# Shaping a minibinder for a death-on-curing family toxin

A phenylalanine on one of the target's helices marks this binding site, with nonpolar side chains around it and charged ones on its flanks. The target is a death-on-curing family toxin from a type II toxin-antitoxin system of Actinomycetota, and the binder has 63 residues.

Target sequence: MIKLNVRDVLSLYKIVCSATGGISEIRDIGALESAIYHSYASFEGKDLYETIEEKASRHAYGIIRNHPFLDGNKRTGLFVMLVFLELNGIELKFSQSELVALGTNIAKGTVDSRHIEKWIIRHKEKK

Starting binder: SLSPREQLVERLVAYGKSFLDLDEDGDDDDEEADALYNDPEYIERYRQYWRAGLRAFVEYLEQ

Computed backbone of the complex, before any changes:
């Protein structure tokens, strides 16, 4: 499994911001670290989030909900999730409106990590 | 004839287009932004930024 550390996520954040013209400034680096580390958390030697889909879901949820950046939290959280999935061999297909709705609902607090996982599974590209 | 690395980069670039209209802590109703997002020259520059950044990122991960 290819993992993303905090430095990797910051690199992706800068790509997102440069492409969309936003200001790439960190509001709370501890909030980012917490979101990333939580995705790989374990208890008694067992991962809390076992599957690639579960870990990917925690990346998006944690980044968006913890709000570590001044701008681009939804975009970065969703993009980090998509990059993590692709690096680990999972391709998704979705419309722009589906992605926008997901990001909005995470930020509003109406969608949790389990819903994101189901969303990923529902949008997997068949091979 | 893209290499596996180049195929990965292009898939990630394709995701980048999905973010043009994604609302962040700014206004959804920015009409100047909407006009820009439909401009072919802007869209192509946008893809070039995503491709360049993502190529460098993927190369870094493979080291």

That phenylalanine is target F79, which binder helices 1 and 3 both touch. Helix 1 also meets the target's acidic E86 and E91, and the loop after it lies against the basic K74 and R75.

All structures and changes in binding described here are computational predictions rather than experimental observations. Each mutant is built on the best design so far, called the working design, and compared with it.

## Helix 1 and the adjoining loop

Q: What does F19L/L22V do?

A: It is predicted to be advantageous and becomes the working design. In helix 1, binder L19 keeps the phenylalanine's contacts with target R75, L78, F79 and L99 but gives up L82. In the loop, binder V22 retains target K74, R75 and V100, adds L78, and forms a backbone hydrogen bond to R75. Binder Y15 also reaches target F79. Smaller nonpolar side chains may let this region settle closer, though neither substitution can be credited alone.

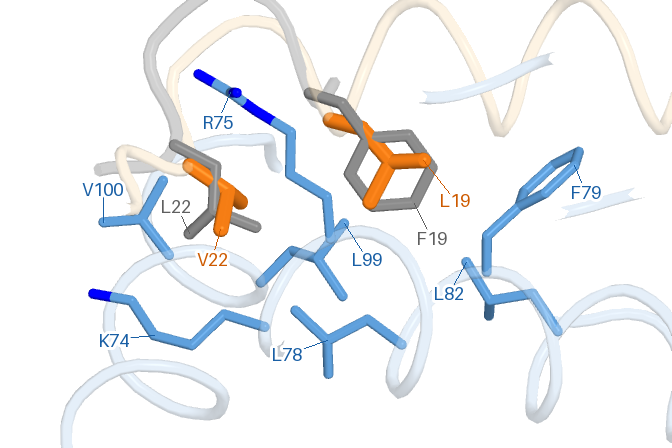
F19L/L22V beside target K74, R75, L78, F79, L82, L99 and V100, with old side chains gray, new ones orange and target residues blue. Throughout, dashed lines are the polar contacts of just the one model drawn; a bond that most other predictions lack is treated as absent in the text.

Q: How does L12V/L19R, in helix 1, fare?

A: It is predicted to be highly damaging and is dropped. Binder L12 rests against target V83 and E86, and binder L19 against target R75, L78, F79 and L99. The mutant cannot be placed reliably, so its contacts are unknown. A positive charge among nonpolar residues and near target R75 is a plausible cause, but the shorter valine may contribute.

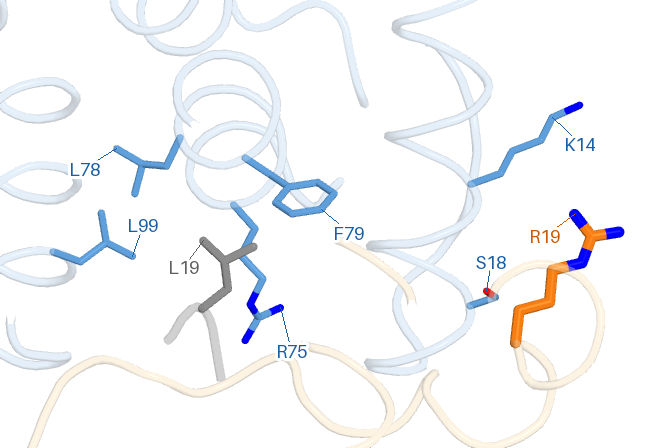
L19R, with the mutant laid onto the earlier design's pose, near target R75, L78, F79 and L99.

Q: What about R11F, in the same helix?

A: Predicted binding is far weaker, so R11 stays. This binder arginine lies against target E86 and E91 and forms a salt bridge with E86. With phenylalanine, no trustworthy bound arrangement emerges. An uncharged ring is probably a poor partner for these carboxylates.

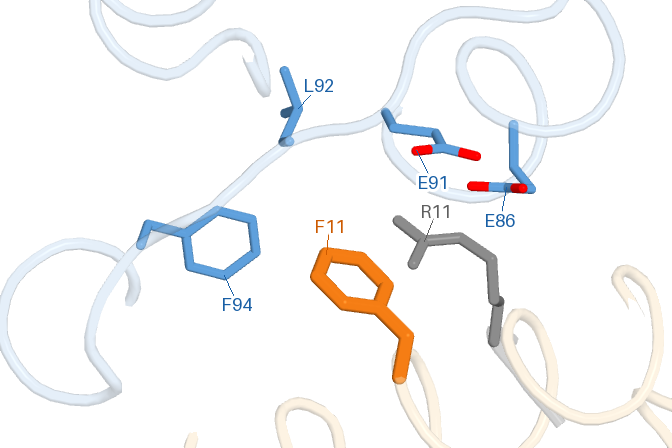
R11F with target E86, E91, L92 and F94.

Q: What follows from reversing a loop charge with D21R?

A: The substitution is expected to help and is carried forward. Binder D21 only grazes target Q96 and V100, whereas arginine lies against Q96. Its longer reach may be what counts, even though binder E24 loses its contact with target G72 and its hydrogen bond to the backbone of target R75.

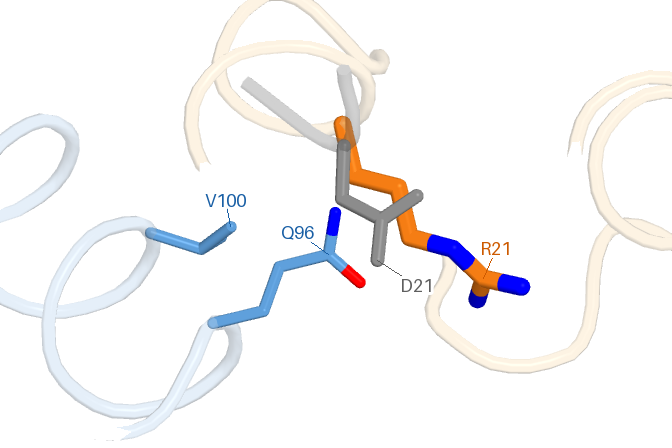
D21R with target Q96 and V100.

## Helix 3, alone and together with helix 1

Q: How does Y46R, in helix 3, compare?

A: It is predicted to be neutral, and the working design is unchanged. Both side chains touch target A19, and arginine adds a hydrogen bond to its backbone. Losses elsewhere may offset this: the backbone of binder K17 no longer bonds to target Q96, and binder L19 leaves target L99.

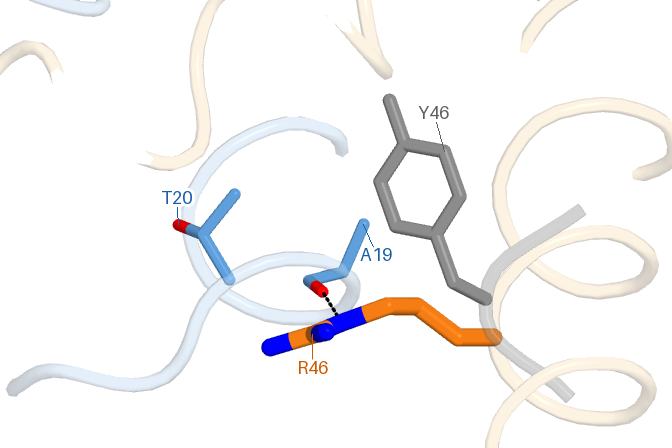
Y46R with target A19 and T20.

Q: One turn along the helix, what does Y49I do?

A: It is predicted to be beneficial and is kept. Binder Y49 touches and hydrogen-bonds to target S18. Isoleucine gives up the bond but sits against both S18 and A19, suggesting that a compact nonpolar group suits these small residues. The gain comes despite binder Y15 losing its contact and hydrogen bond with target E86, and binder L19 losing target L99.

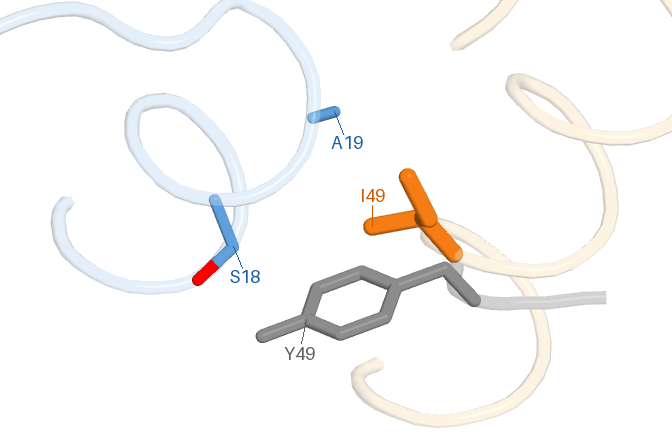
Y49I with target S18 and A19.

Q: What happens when R11K/F57L alters both helices?

A: The pair is predicted to be strongly deleterious and is set aside. Binder K11 keeps the salt bridge to target E91 and bonds to the backbone of L92, but lacks arginine's bridge to E86. In helix 3, binder F57 spans target D8, S11 and L12, while leucine reaches only L12. Binder I49 also loses target S18 and A19, and binder L61 loses target L87. Helix 3 seems to loosen, although either substitution could be responsible.

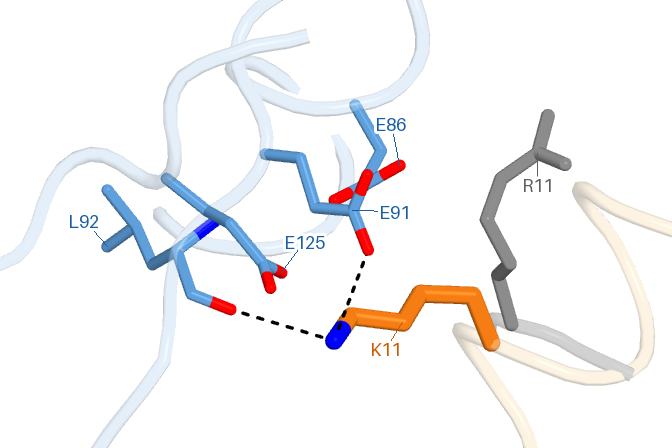
R11K with target E86, E91, L92 and E125.

Q: And L8E/F57M?

A: It is expected to hurt badly and is not kept. Binder L8, in helix 1, touches target E86 and L87. Glutamate loses L87 and brings a negative charge close to E86. Binder M57 preserves the ring's contacts with target D8, S11 and L12, while binder Y15 loses target F79. Charge repulsion is a reasonable suspect, but flexible methionine may also stand in poorly for a ring.

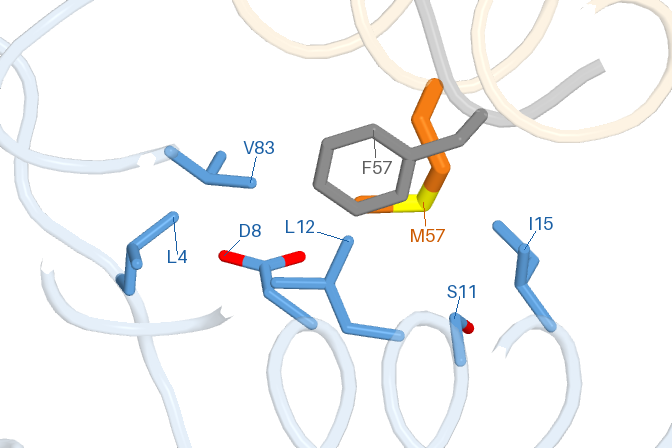
F57M with target L4, D8, S11, L12, I15 and V83.

Q: What is the effect of Y15W/F57N?

A: Predicted binding is much weaker, and the working design stands. Binder Y15, in helix 1, nestles among target F79, L82 and F94 and hydrogen-bonds to the backbone of L92. Binder F57 covers target D8, S11 and L12. The mutant has no dependable placement to inspect. Tryptophan may be too broad, asparagine too small and polar, or both.

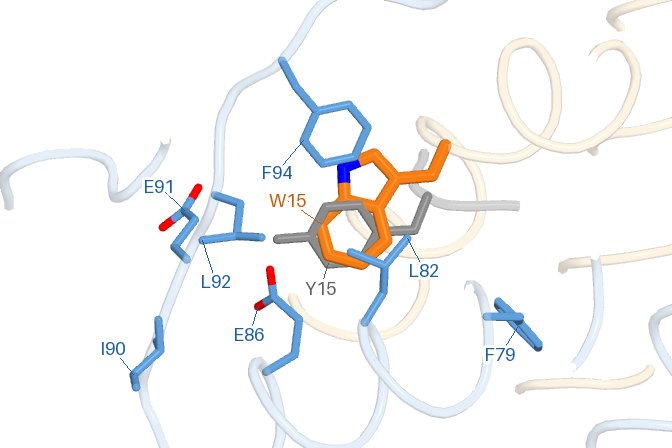
Y15W with target F79, L82, E86, L92 and F94.

## The helical faces and their edges

Q: What does K17L do in helix 1?

A: It is predicted to be advantageous and joins the working design. Lysine and leucine alike only brush target Q96, so the contacts do not explain the gain.

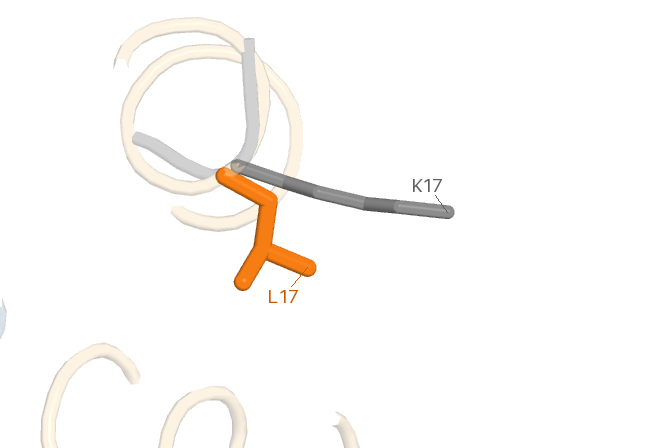
K17L, with no target residue close enough to be drawn.

Q: How does L54I, in helix 3, fare?

A: It is predicted to be tolerated, with no clear gain, so L54 stays. Leucine touches target I15 and F79, and isoleucine only F79. New hydrogen bonds, from the backbone of binder R21 to target Q96 and from binder Y60 to target D8, may compensate.

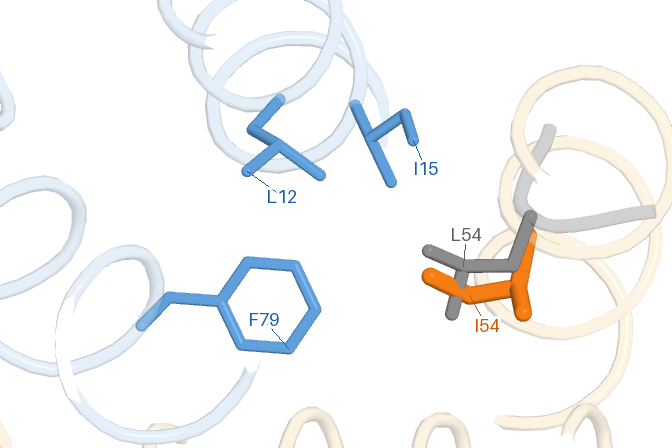
L54I with target L12, I15 and F79.

Q: What comes of L8Y, early in helix 1?

A: It is expected to hurt, and leucine is retained. Tyrosine keeps the contacts with target E86 and L87 and adds a hydrogen bond to the backbone of L87. These contacts do not account for the decline, a reminder that an extra hydrogen bond need not improve a design.

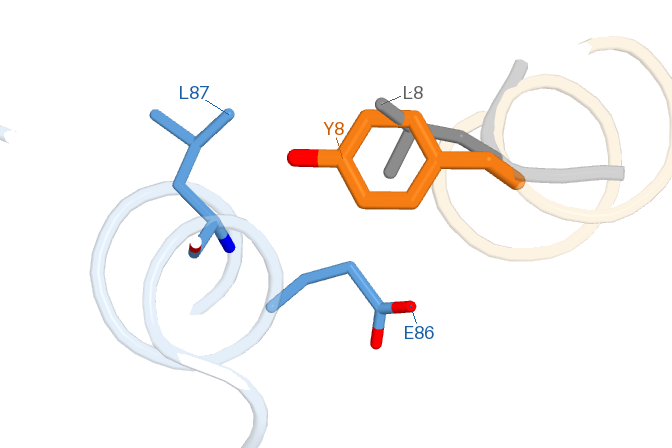
L8Y with target E86 and L87.

Q: What does F57I do by itself?

A: It is predicted to be severely damaging and is discarded. Isoleucine keeps target S11 and L12 but trades D8 for I15. Binder L8 and L61 both lose target L87, although binder Y15 regains its hydrogen bond to target E86 and binder L19 regains target L99. This mutant isolates position 57, and suggests that a flat ring seats helix 3 in a way a branched side chain cannot.

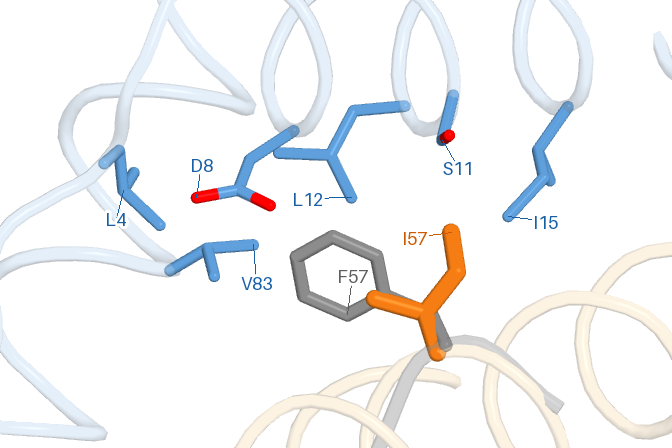
F57I with target L4, D8, S11, L12, I15 and V83.

Q: How does Y15R compare with the working design?

A: Predicted binding is about the same, and Y15 remains. Arginine preserves tyrosine's contacts with target F79, L82 and F94 and its hydrogen bond to the backbone of L92, and adds a salt bridge to E86. Meanwhile, binder L8 no longer rests on target E86, nor binder L19 on target R75. A long side chain with a hydrogen-donating tip can apparently do much of tyrosine's job.

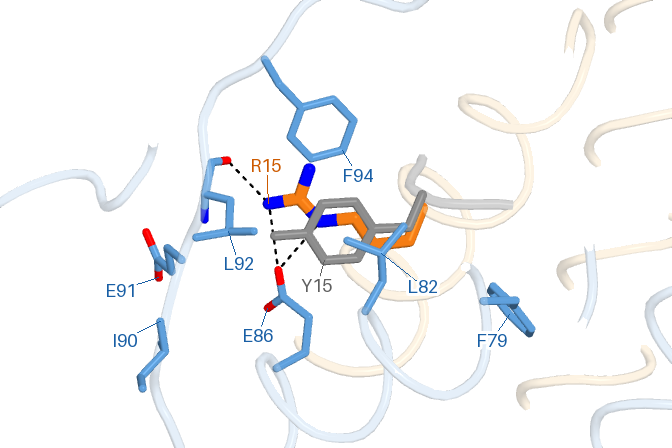
Y15R with target F79, L82, E86, L92 and F94.

Q: What results from L19Y/G53Y, in helices 1 and 3?

A: The pair is predicted to be highly deleterious and is dropped. Binder L19 touches target R75 and F79, with a backbone hydrogen bond to R75, and binder G53 only skims target I15. How the mutant would sit on the target is uncertain. Both substitutions add bulk, so crowding at either position could be the cause.

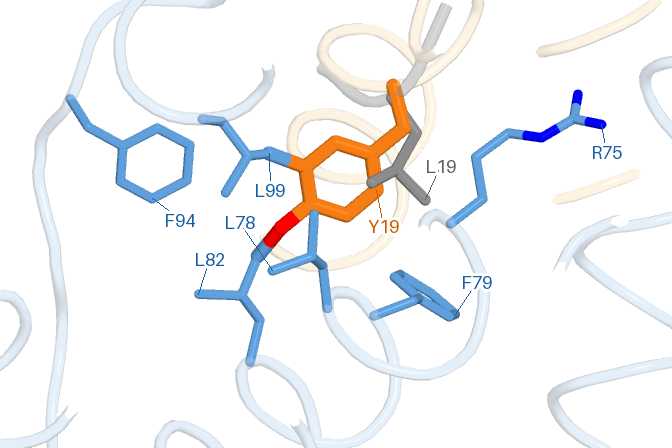
L19Y with target R75, L78, F79, L82, F94 and L99.

Q: What about L8P/L20F, both in helix 1?

A: Predicted binding is far weaker, and neither substitution is kept. Binder P8 retains target E86 but loses L87, while binder position 20 makes only glancing contact with target R75 and Q96 before and after. Proline lacks the backbone amide hydrogen used in helical bonding and may distort the helix, though L20F cannot be ruled out.

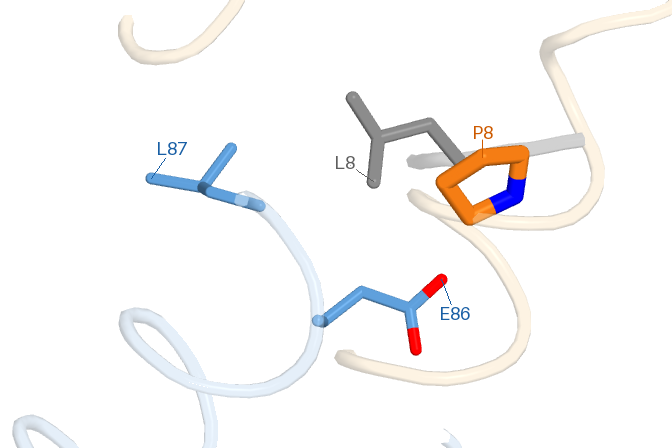
L8P with target E86 and L87.

## The loop beside the basic patch

Q: What does D23H/Y46R do, in the loop and helix 3?

A: It is predicted to be beneficial, and both substitutions enter the working design. Binder D23 scarcely meets target K74 and R75, whereas H23 forms a backbone hydrogen bond to K74. Binder R46 replaces tyrosine's contact with target A19 by a hydrogen bond to that residue's backbone. The earlier neutral result for Y46R points toward D23H, but the surrounding sequence has since changed and D23H is not tested alone.

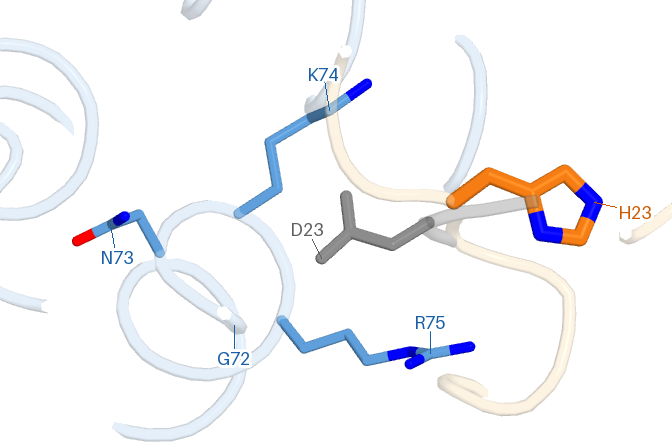
D23H with target G72, N73, K74 and R75.

Q: What happens next door, with V22R?

A: It is expected to hurt greatly, so valine stays. Binder V22 fits among target K74, R75, L78, L99 and V100, with a backbone hydrogen bond to R75. Arginine finds no lasting contact. The backbone bonds from binder L20 to target R75 and from binder H23 to target K74 disappear, and binder E24 leaves target G72, though H23 now touches target V100. A long cation probably fits poorly in a nonpolar hollow rimmed by positive charges.

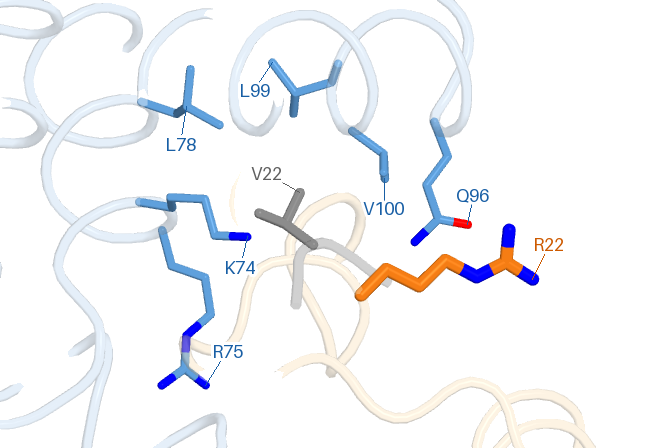
V22R with target K74, R75, L78, Q96, L99 and V100.

## The whole interface

The best design overall carries K17L/F19L/D21R/L22V/D23H/Y46R/Y49I. Its predicted binding is far stronger than that of the starting binder, and its interface is modelled with confidence.

Final binder: SLSPREQLVERLVAYGLSLLRVHEDGDDDDEEADALYNDPEYIERRRQIWRAGLRAFVEYLEQ

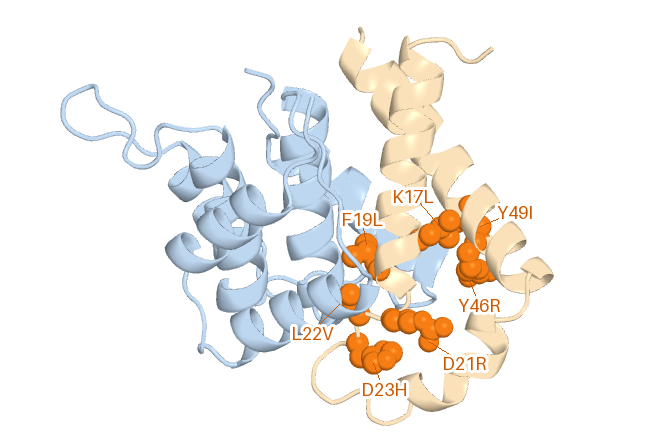
The whole final complex, with the target pale blue, the binder pale orange and side chains that differ from the start as orange spheres.

Around target R75, L78 and F79, the predictions favor modest nonpolar side chains, with leucine at binder position 19 and valine at 22 supported as a pair. Hydrogen bonds involving backbone atoms tie this stretch of the binder to target N73, K74 and R75, and arginine is preferred over aspartate at binder position 21, beside target Q96.

In helix 1, they favor leucine at position 8 and arginine at 11, facing the target's glutamates. Binder position 15 accepts tyrosine or arginine, each able to cover nonpolar surface and bond to the backbone of target L92.

In helix 3, they favor phenylalanine at 57 and isoleucine at 49, while 46 and 54 allow some variation. Binder W50 lies across target I15, V16, A19 and F79, though no mutant tests its importance.

The clearest things to avoid, according to the predictions, are phenylalanine at binder position 11, arginine at 22, isoleucine in place of the ring at 57 and, less severely, tyrosine at 8. Paired substitutions also caution, with less certainty, against glutamate or proline at 8 and against added bulk or positive charge at 19.